Fitting an antibody to a charged face of an archaeal winged helix protein

A surface that mixes charge with hydrophobic side chains poses an awkward chemical problem: covering the greasy parts also strips water from their charged neighbours, which then need new partners. The target here, an archaeal ArnR1-like winged helix-turn-helix domain-containing protein, offered such a surface, a helix rich in glutamate and lysine beside strands bearing isoleucine and methionine. The binder was an antibody Fv. All structures and binding changes were computed from models of the interface, and none was measured.

Target: MLLEEERKMSYRNQIKIIADILTVAKDYGEEDGVGITTLLRRANLSYSRLVKLLKDLIKAGLIIEIEKEKGSKYMISEKGIKFLEVYAQFEDFAQSFGLKL

Starting Fv: VH: DVQLQESGPSLVKPSQTLSLTCSVTGDSLFFDFWSWIRKFPGNRLEYMGYVTVFGVAYYNPSLKSRISITRDTSKNQYYLDLNSVTTEDTATYYCANDFLDYWGQGTLVTVSA VL: DIVLTQSPATLSVTPGNSVSLSCRASQSVSYFFHWYQQKSHESPRLLIKYTSQSESGIPSRFRGRGRGTRFRLSINSVETEDFGMYFCQQSNSLPKTFGGGTKLEIK

Predicted complex (target, then binder):
Amino acid sequence: MLLEEERKMSYRNQIKIIADILTVAKDYGEEDGVGITTLLRRANLSYSRLVKLLKDLIKAGLIIEIEKEKGSKYMISEKGIKFLEVYAQFEDFAQSFGLKL
Amino acid sequence: DVQLQESGPSLVKPSQTLSLTCSVTGDSLFFDFWSWIRKFPGNRLEYMGYVTVFGVAYYNPSLKSRISITRDTSKNQYYLDLNSVTTEDTATYYCANDFLDYWGQGTLVTVSA
Amino acid sequence: DIVLTQSPATLSVTPGNSVSLSCRASQSVSYFFHWYQQKSHESPRLLIKYTSQSESGIPSRFRGRGRGTRFRLSINSVETEDFGMYFCQQSNSLPKTFGGGTKLEIK
């Protein structure tokens, strides 16, 4: 029945998931960074998957981890912003062929 | 081990186009944006713009009608063209990655009649 | 354009003493703020990125701090190789902009 378009969302490819994490860090991590709870909620990820991706993103230099007394905050790096810019350019390119990511 | 090196003329006449090449070695242009910066006499630094992996460019609004930044990934080179130069364009020109942590050695370009 | 104002323009110091350089931005640049050193006949060298993070290979006597619009670079126990120009740079907004520089010279 009924429905459901939500199943479509549970199959995001990994690049889209990375872009969503970076977008949340950019939008919500201004001067102080963003906490893991905000990342979980806004990027719609399980805790274990988010932690694994964050380790990869920090190692790649796309996310900056700032350790605080009560856990880490996360900020987008310039490399992360460039990743989002390139990702958006690729989306525009794909759309010129009528493809939707 | 990324290395960048500028090449091109050291003297350009007013009203001509200043054209420079940056050769990148040690890694590929693919993983970064590539930028031009210039330093005027008197130590003022100016960010000129960048080009992306897809060839899309950003130009400093102070230069946008005169500047072009392009790339050739097969040669691992990117280029600066600055049109209609005046003596005020005399500067040391640097190529760099857009994170500005890898810089070429710089090349002095003098604009003089 | 975001204007970065460095002070002082020149800073004379005896080796072994500590100094602090200031940079103010005309509007907030968040943490996208960086410090460079440029010695005579050399290219700029990144010292501190993202306000307070040392670039690889930079001596620990260089330390950055600040937030928003006010930033400082501290050099503890200045050494003779530290003399030269220092520039602040912001990457929060395009075009990227640099400060006018502080010349660190021997007293």
């Amino acid at each position: 029945m009924l429905l459901e378009e939500e199943r479509k969302m549970s199959y995001r490819n990994q690049i889209k998931i990375i872009a969503d994490i970076l977008t949340v860090a950019k939008d919500y991590g201004e001067e102080d960074g963003v906490g893991i709870t905000t990342l979980l909620r806004r990027a719609n990820l399980s805790y274990s998957r988010l932690v694994k991706l964050l380790k990869d993103l920090i190692k790649a230099g796309l996310i900056i981890e700032i350790e605080k007394e009560k856990g880490s905050k996360y900020m987008i790096s310039e490399k992360g912003i460039k990743f989002l810019e390139v990702y958006a350019q690729f989306e525009d390119f794909a759309q010129s062929f009528g493809l939707k990511l | 081990d990324v290395q960048l090196q500028e090449s091109g003329p050291s003297l350009v006449k007013p009203s001509q186009t200043l054209s420079l090449t940056c050769s990148v070695t040690g890694d590929s242009l693919f993983f970064d944006f590539w930028s031009w910066i210039r330093k005027f006499p008197g130590n003022r630094l100016e960010y000129m713009g960048y080009v992306t992996v897809f060839g899309v460019a950003y130009y400093n609004p102070s230069l946008k009608s005169r500047i072009s930044i392009t790339r050739d990934t097969s040669k691992n080179q990117y280029y600066l063209d600055l049109n209609s130069v005046t003596t005020e364009d005399t500067a040391t020109y640097y190529c760099a990655n857009d994170f500005l942590d890898y810089w070429g050695q710089g090349t002095l370009v003098t604009v003089s009649a | 354009d975001i204007v970065l104002t460095q002070s002082p323009a020149t800073l004379s110091v005896t080796p072994g003493n500590s100094v602090s350089l200031s940079c103010r931005a005309s509007q907030s640049v968040s943490y996208f703020f960086h410090w460079y050193q440029q010695k005579s006949h050399e290219s700029p060298r990144l010292l501190i990125k993202y306000t307070s993070q040392s670039e690889s290979g930079i001596p620990s006597r260089f330390r950055g701090r600040g937030r928003g619009t006010r930033f400082r670079l501290s050099i503890n126990s200045v050494e003779t190789e530290d003399f030269g120009m220092y520039f602040c740079q912001q990457s929060n907004s395009l075009p990227k902009t640099f400060g006018g520089g502080t010349k660190l010279e021997i007293k």

Heavy and light chain residues carry H: and L:, target residues have no prefix, and numbering is sequential along each chain. Every round was compared with the template, the best design up to that point.

At the start, the heavy chain lay along the helix, with H:Phe33 against Lys82 and Val86 and H:Asp98 paired with Lys82. The light chain surrounded Glu78 and reached across to the strands and Glu31.

Round 1 combined H:F99W with L:K96R and brought a large predicted loss. H:Phe99 had rested against Glu78, Lys79 and Lys82, while L:Lys96 formed a salt bridge with Glu78. Both substitutions kept the chemical class but added bulk, perhaps too much near Glu78. The variant could not be placed reliably, leaving the cause uncertain.

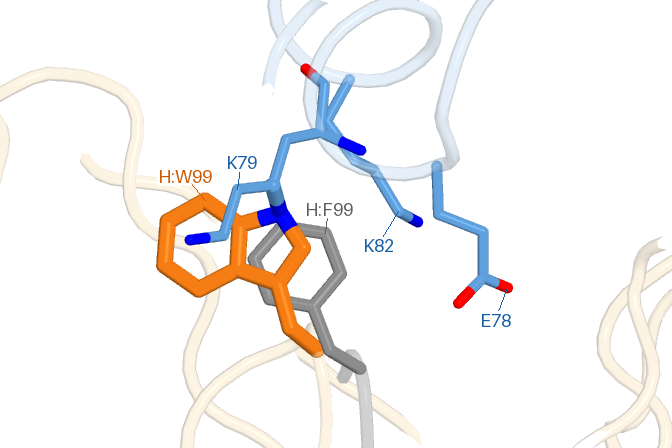
H:F99W beside Glu78, Lys79 and Lys82, with the old side chain gray, the new one orange and target residues blue. Here and below, any dashes link polar atoms that lie close in one sampled model; the text follows the consensus of the predictions, so the two can differ.

In round 2, H:F33M and L:S28Q left predicted binding essentially unchanged. Methionine kept the contact with Lys82 but not Val86, and glutamine only grazed Glu31, where serine had made a hydrogen bond. H:Val53 and H:Phe54 also left Val86, while L:Gln53 settled against Ile64, possibly compensating. The starting design remained the template.

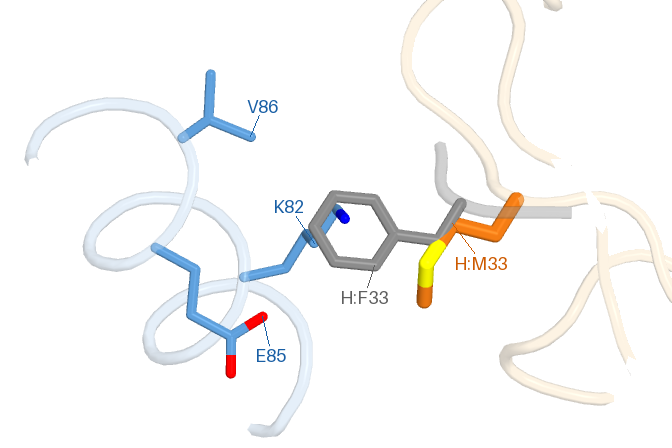
H:F33M with Lys82, Glu85 and Val86.

Round 3 paired H:T52N with H:F54L, and predicted affinity rose sharply. In CDR-H2, threonine had hardly reached Gln89, whereas the asparagine amide hydrogen-bonded to both Glu85 and Gln89. Leucine kept only Val86 of the phenylalanine's contacts with Val86, Gln89 and Phe90. H:Tyr50 also gained a hydrogen bond to Glu85, and the L:Gly68 backbone one to Glu31. The new polar network plausibly explained the gain, though neither substitution was tested alone. Both entered the template.

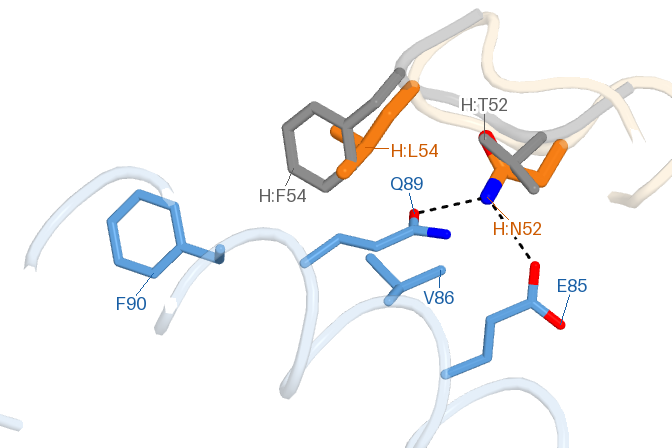
H:T52N and H:F54L with Glu85, Val86, Gln89 and Phe90.

With H:F33L, H:Y50I and L:F32Y, round 4 came out far behind in the prediction. Leucine barely met Lys82, where the ring had spanned Lys82, Glu85 and Val86, and isoleucine had no hydroxyl for Glu85. L:Tyr32 traded Ile81 for Met75 and a hydrogen bond to the Ile76 backbone. The pose shifted and H:Asn52 lost both hydrogen bonds, which new contacts from H:Phe31 apparently could not offset.

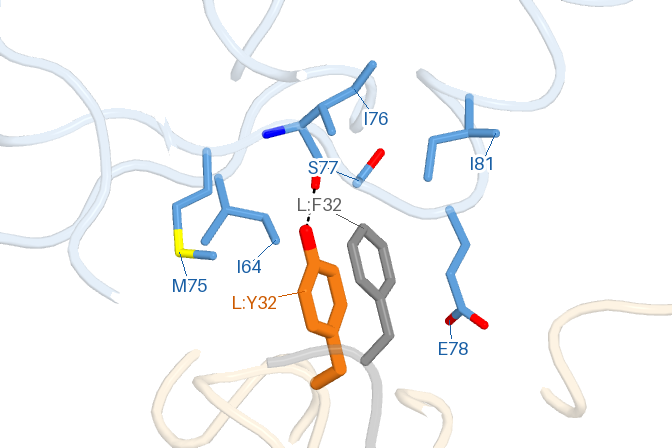
L:F32Y among Ile64, Met75, Ile76, Ser77, Glu78 and Ile81.

Round 5, comprising H:F33I, L:Y31F and L:F32I, was expected to reduce affinity greatly. It removed the ring lying on the helix, the ring against Ile81, and the hydroxyl of L:Tyr31, which had been hydrogen-bonded to the Ile76 backbone. No dependable binding mode emerged, so the blame could not be divided.

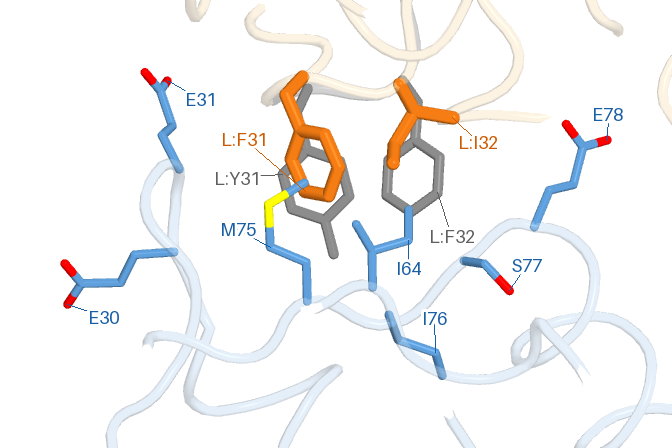
L:Y31F and L:F32I laid onto the template's pose, near Glu31, Met75, Ile76 and Glu78.

Round 6 introduced H:F33P, H:F99V and L:Y50N, and predicted binding was reduced. Proline retained only Lys82, and valine kept Glu78 and Lys79 but lost Lys82. Asparagine still touched Ile64 but gave up the tyrosine's contacts with Ser77 and Glu78, including a hydrogen bond to the Glu78 backbone. Three smaller side chains probably covered too little surface.

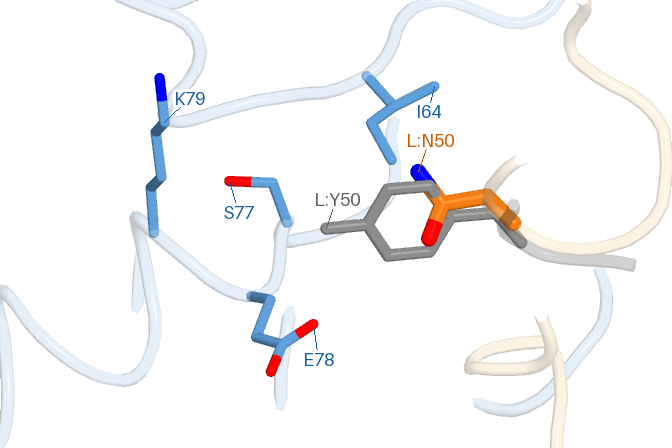
L:Y50N with Ile64, Ser77, Glu78 and Lys79.

H:V56I and H:D98E made no real difference to the prediction in round 7. Isoleucine lay against Gln89 as valine had. Glutamate, like aspartate, formed a salt bridge with Lys82 while sitting close to the like-charged Glu78. An extra carbon at each position preserved the chemistry, and the template stayed as it was.

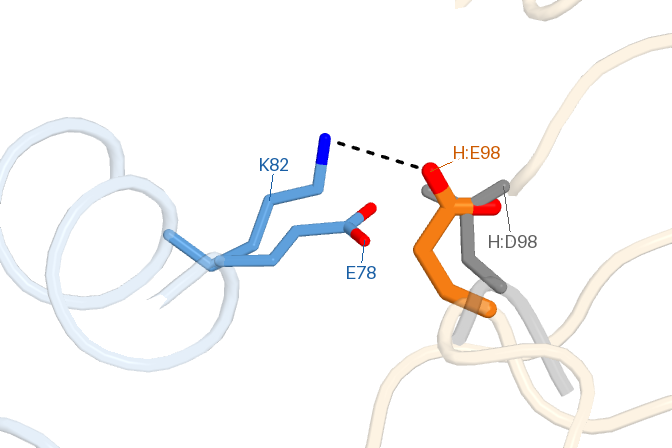
H:D98E with Glu78 and Lys82.

Round 8 tried H:F30A with L:N92Y, and predicted affinity held level. Neither residue at heavy position 30 made lasting contact with the target. Tyrosine in CDR-L3 reached Glu30 with a hydrogen bond that asparagine had lacked, but a bond to an exposed loop may be worth little against competing water. Neither substitution was kept.

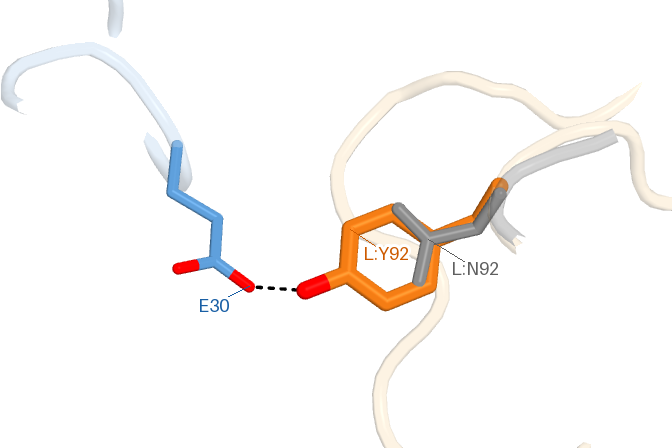
L:N92Y beside Glu30.

For H:N52S and L:Y31L in round 9, the predicted loss was large. The shorter serine made neither of the hydrogen bonds to Glu85 and Gln89. Leucine stayed on Met75 but lost Glu31 and could not bond to the Ile76 backbone. Polar anchors thus vanished on both chains, and either loss might have mattered.

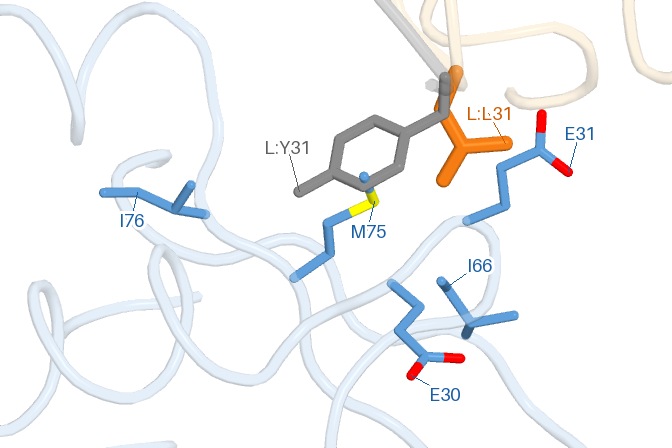
L:Y31L with Glu30, Glu31, Ile66, Met75 and Ile76.

Round 10 brought together H:V53P, H:V56I and H:D98E, and came out ahead in the prediction. The latter two kept their contacts with Gln89 and Lys82 and had been neutral on this same template in round 7, which pointed to proline, at least in their company. It touched Val86 just as valine had, so the contacts did not explain the gain; it may have stiffened CDR-H2 in a suitable shape. All three were carried forward.

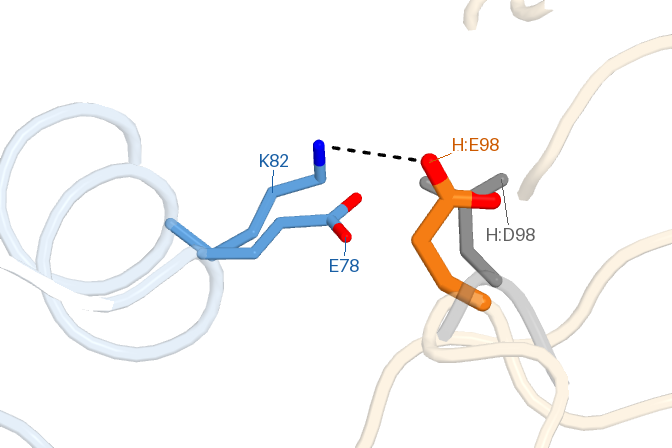
H:D98E alongside Glu78 and Lys82.

In round 11, H:E98Y and L:Y31F made predicted affinity fall steeply. The first removed the charge that paired with Lys82, and the second again removed the hydroxyl that served the Ile76 backbone. The model found no convincing pose. Every variant replacing L:Tyr31 had now fared badly, although always alongside other changes.

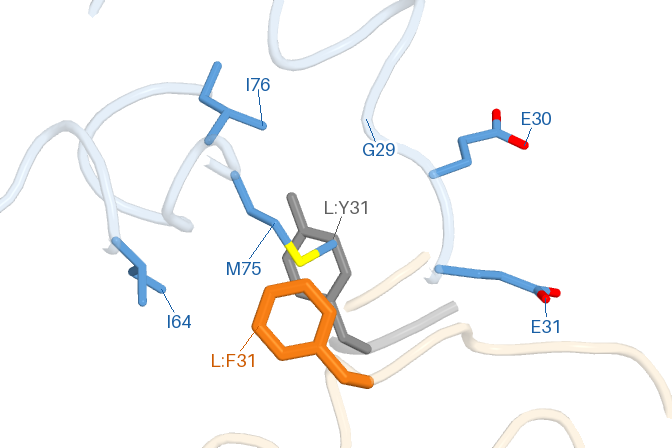
L:Y31F near Glu30, Glu31, Ile64, Met75 and Ile76.

Round 12 made H:Y50L and H:I56S, and predicted binding was much reduced. Tyrosine had lain against Lys82 and Glu85 and hydrogen-bonded to the latter, and isoleucine had covered Gln89. Neither replacement held on to the target. As in round 4, H:Asn52 lost both hydrogen bonds when H:Tyr50 was replaced, suggesting that the two worked as a unit.

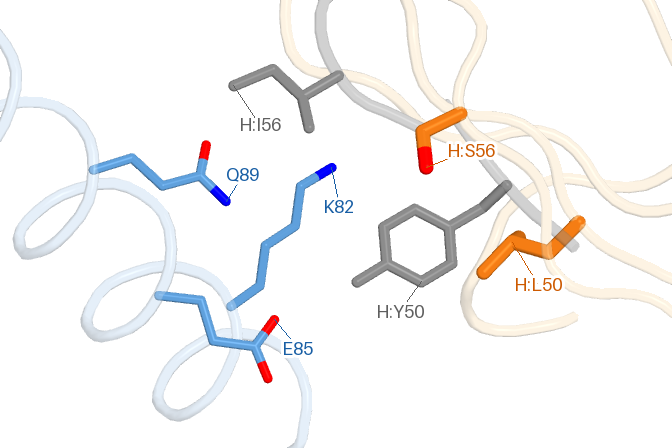
H:Y50L and H:I56S with Lys82, Glu85 and Gln89.

H:F33D, H:F99D and L:S91H left round 13 far behind in the prediction. Aspartates might seem suited to Lys79 and Lys82, but they replaced packing rings and would have added negative charge near Glu78 and Glu85. Histidine put a larger group where serine had hydrogen-bonded to Glu78. With no trustworthy pose, these explanations remained conjecture.

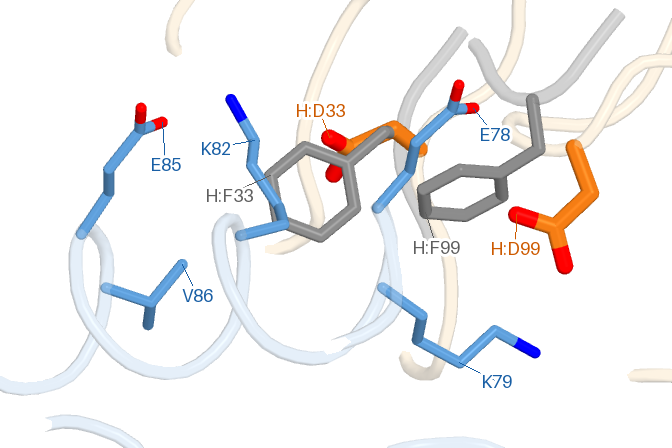
H:F33D and H:F99D with Glu78, Lys79, Lys82, Glu85 and Val86.

Round 14 combined H:D101E with L:F33L, and predicted binding barely moved. The longer glutamate in CDR-H3 reached Lys79 for a new salt bridge, while light position 33 stayed out of contact. L:Lys96 also came near the like-charged Lys82, perhaps cancelling any benefit. The template was retained.

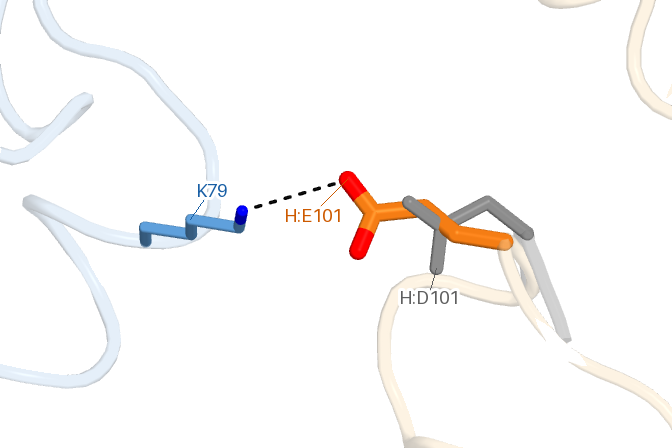
H:D101E beside Lys79.

In round 15, L:Q53L and L:N92Y gave a predicted gain. Glutamine in CDR-L2 had only brushed Ile64 and Ile66, whereas leucine packed against Ile64, a natural hydrophobic match. L:Tyr92 made no persistent contact this time and had been part of a neutral pair in round 8. Leucine was therefore the likelier contributor, though it was not tested alone. Both were kept.

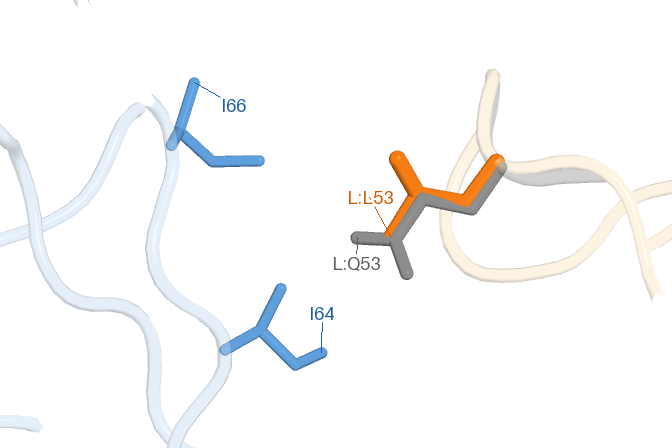
L:Q53L with Ile64 and Ile66.

The best design overall carried H:T52N, H:V53P, H:F54L, H:V56I, H:D98E, L:Q53L and L:N92Y. It came out far ahead of the start in the prediction, with a confidently modelled interface.

Final Fv: VH: DVQLQESGPSLVKPSQTLSLTCSVTGDSLFFDFWSWIRKFPGNRLEYMGYVNPLGIAYYNPSLKSRISITRDTSKNQYYLDLNSVTTEDTATYYCANEFLDYWGQGTLVTVSA VL: DIVLTQSPATLSVTPGNSVSLSCRASQSVSYFFHWYQQKSHESPRLLIKYTSLSESGIPSRFRGRGRGTRFRLSINSVETEDFGMYFCQQSYSLPKTFGGGTKLEIK

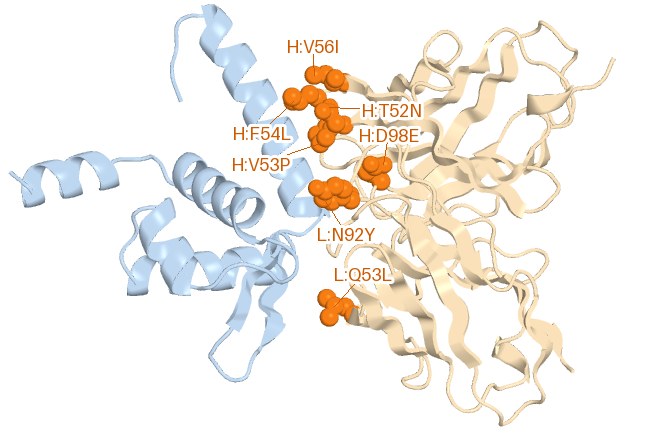
The whole final complex, with the target pale blue, the binder pale orange and side chains that differ from the start as orange spheres.

Along the helix, the predictions favored neutral hydrogen-bond donors for Glu85 and Gln89, supplied by H:Tyr50 and H:Asn52, with nonpolar H:Pro53, H:Leu54 and H:Ile56 covering Val86 and Gln89. Lys82 was best served by an acid of either length at heavy position 98, together with the rings of H:Phe33 and H:Phe99, although methionine at heavy position 33 was tolerated in one variant. Glu78 was met by a small hydroxyl and a positive charge, L:Ser91 and L:Lys96.

Elsewhere, the favored designs kept L:Tyr31 and L:Tyr50 to pack and to bond with the backbone of Ile76 and Glu78, hydrophobic L:Phe32 and L:Leu53 against Ile81 and Ile64, and framework L:Arg67 opposite Glu31. Since substitutions always came in groups, these preferences were inferences. The predictions argued against stripping hydroxyls from the contacting tyrosines, swapping the central rings for small or acidic side chains, and crowding Glu78, and they showed no clear reward for extra polar contacts to Glu30 or Lys79.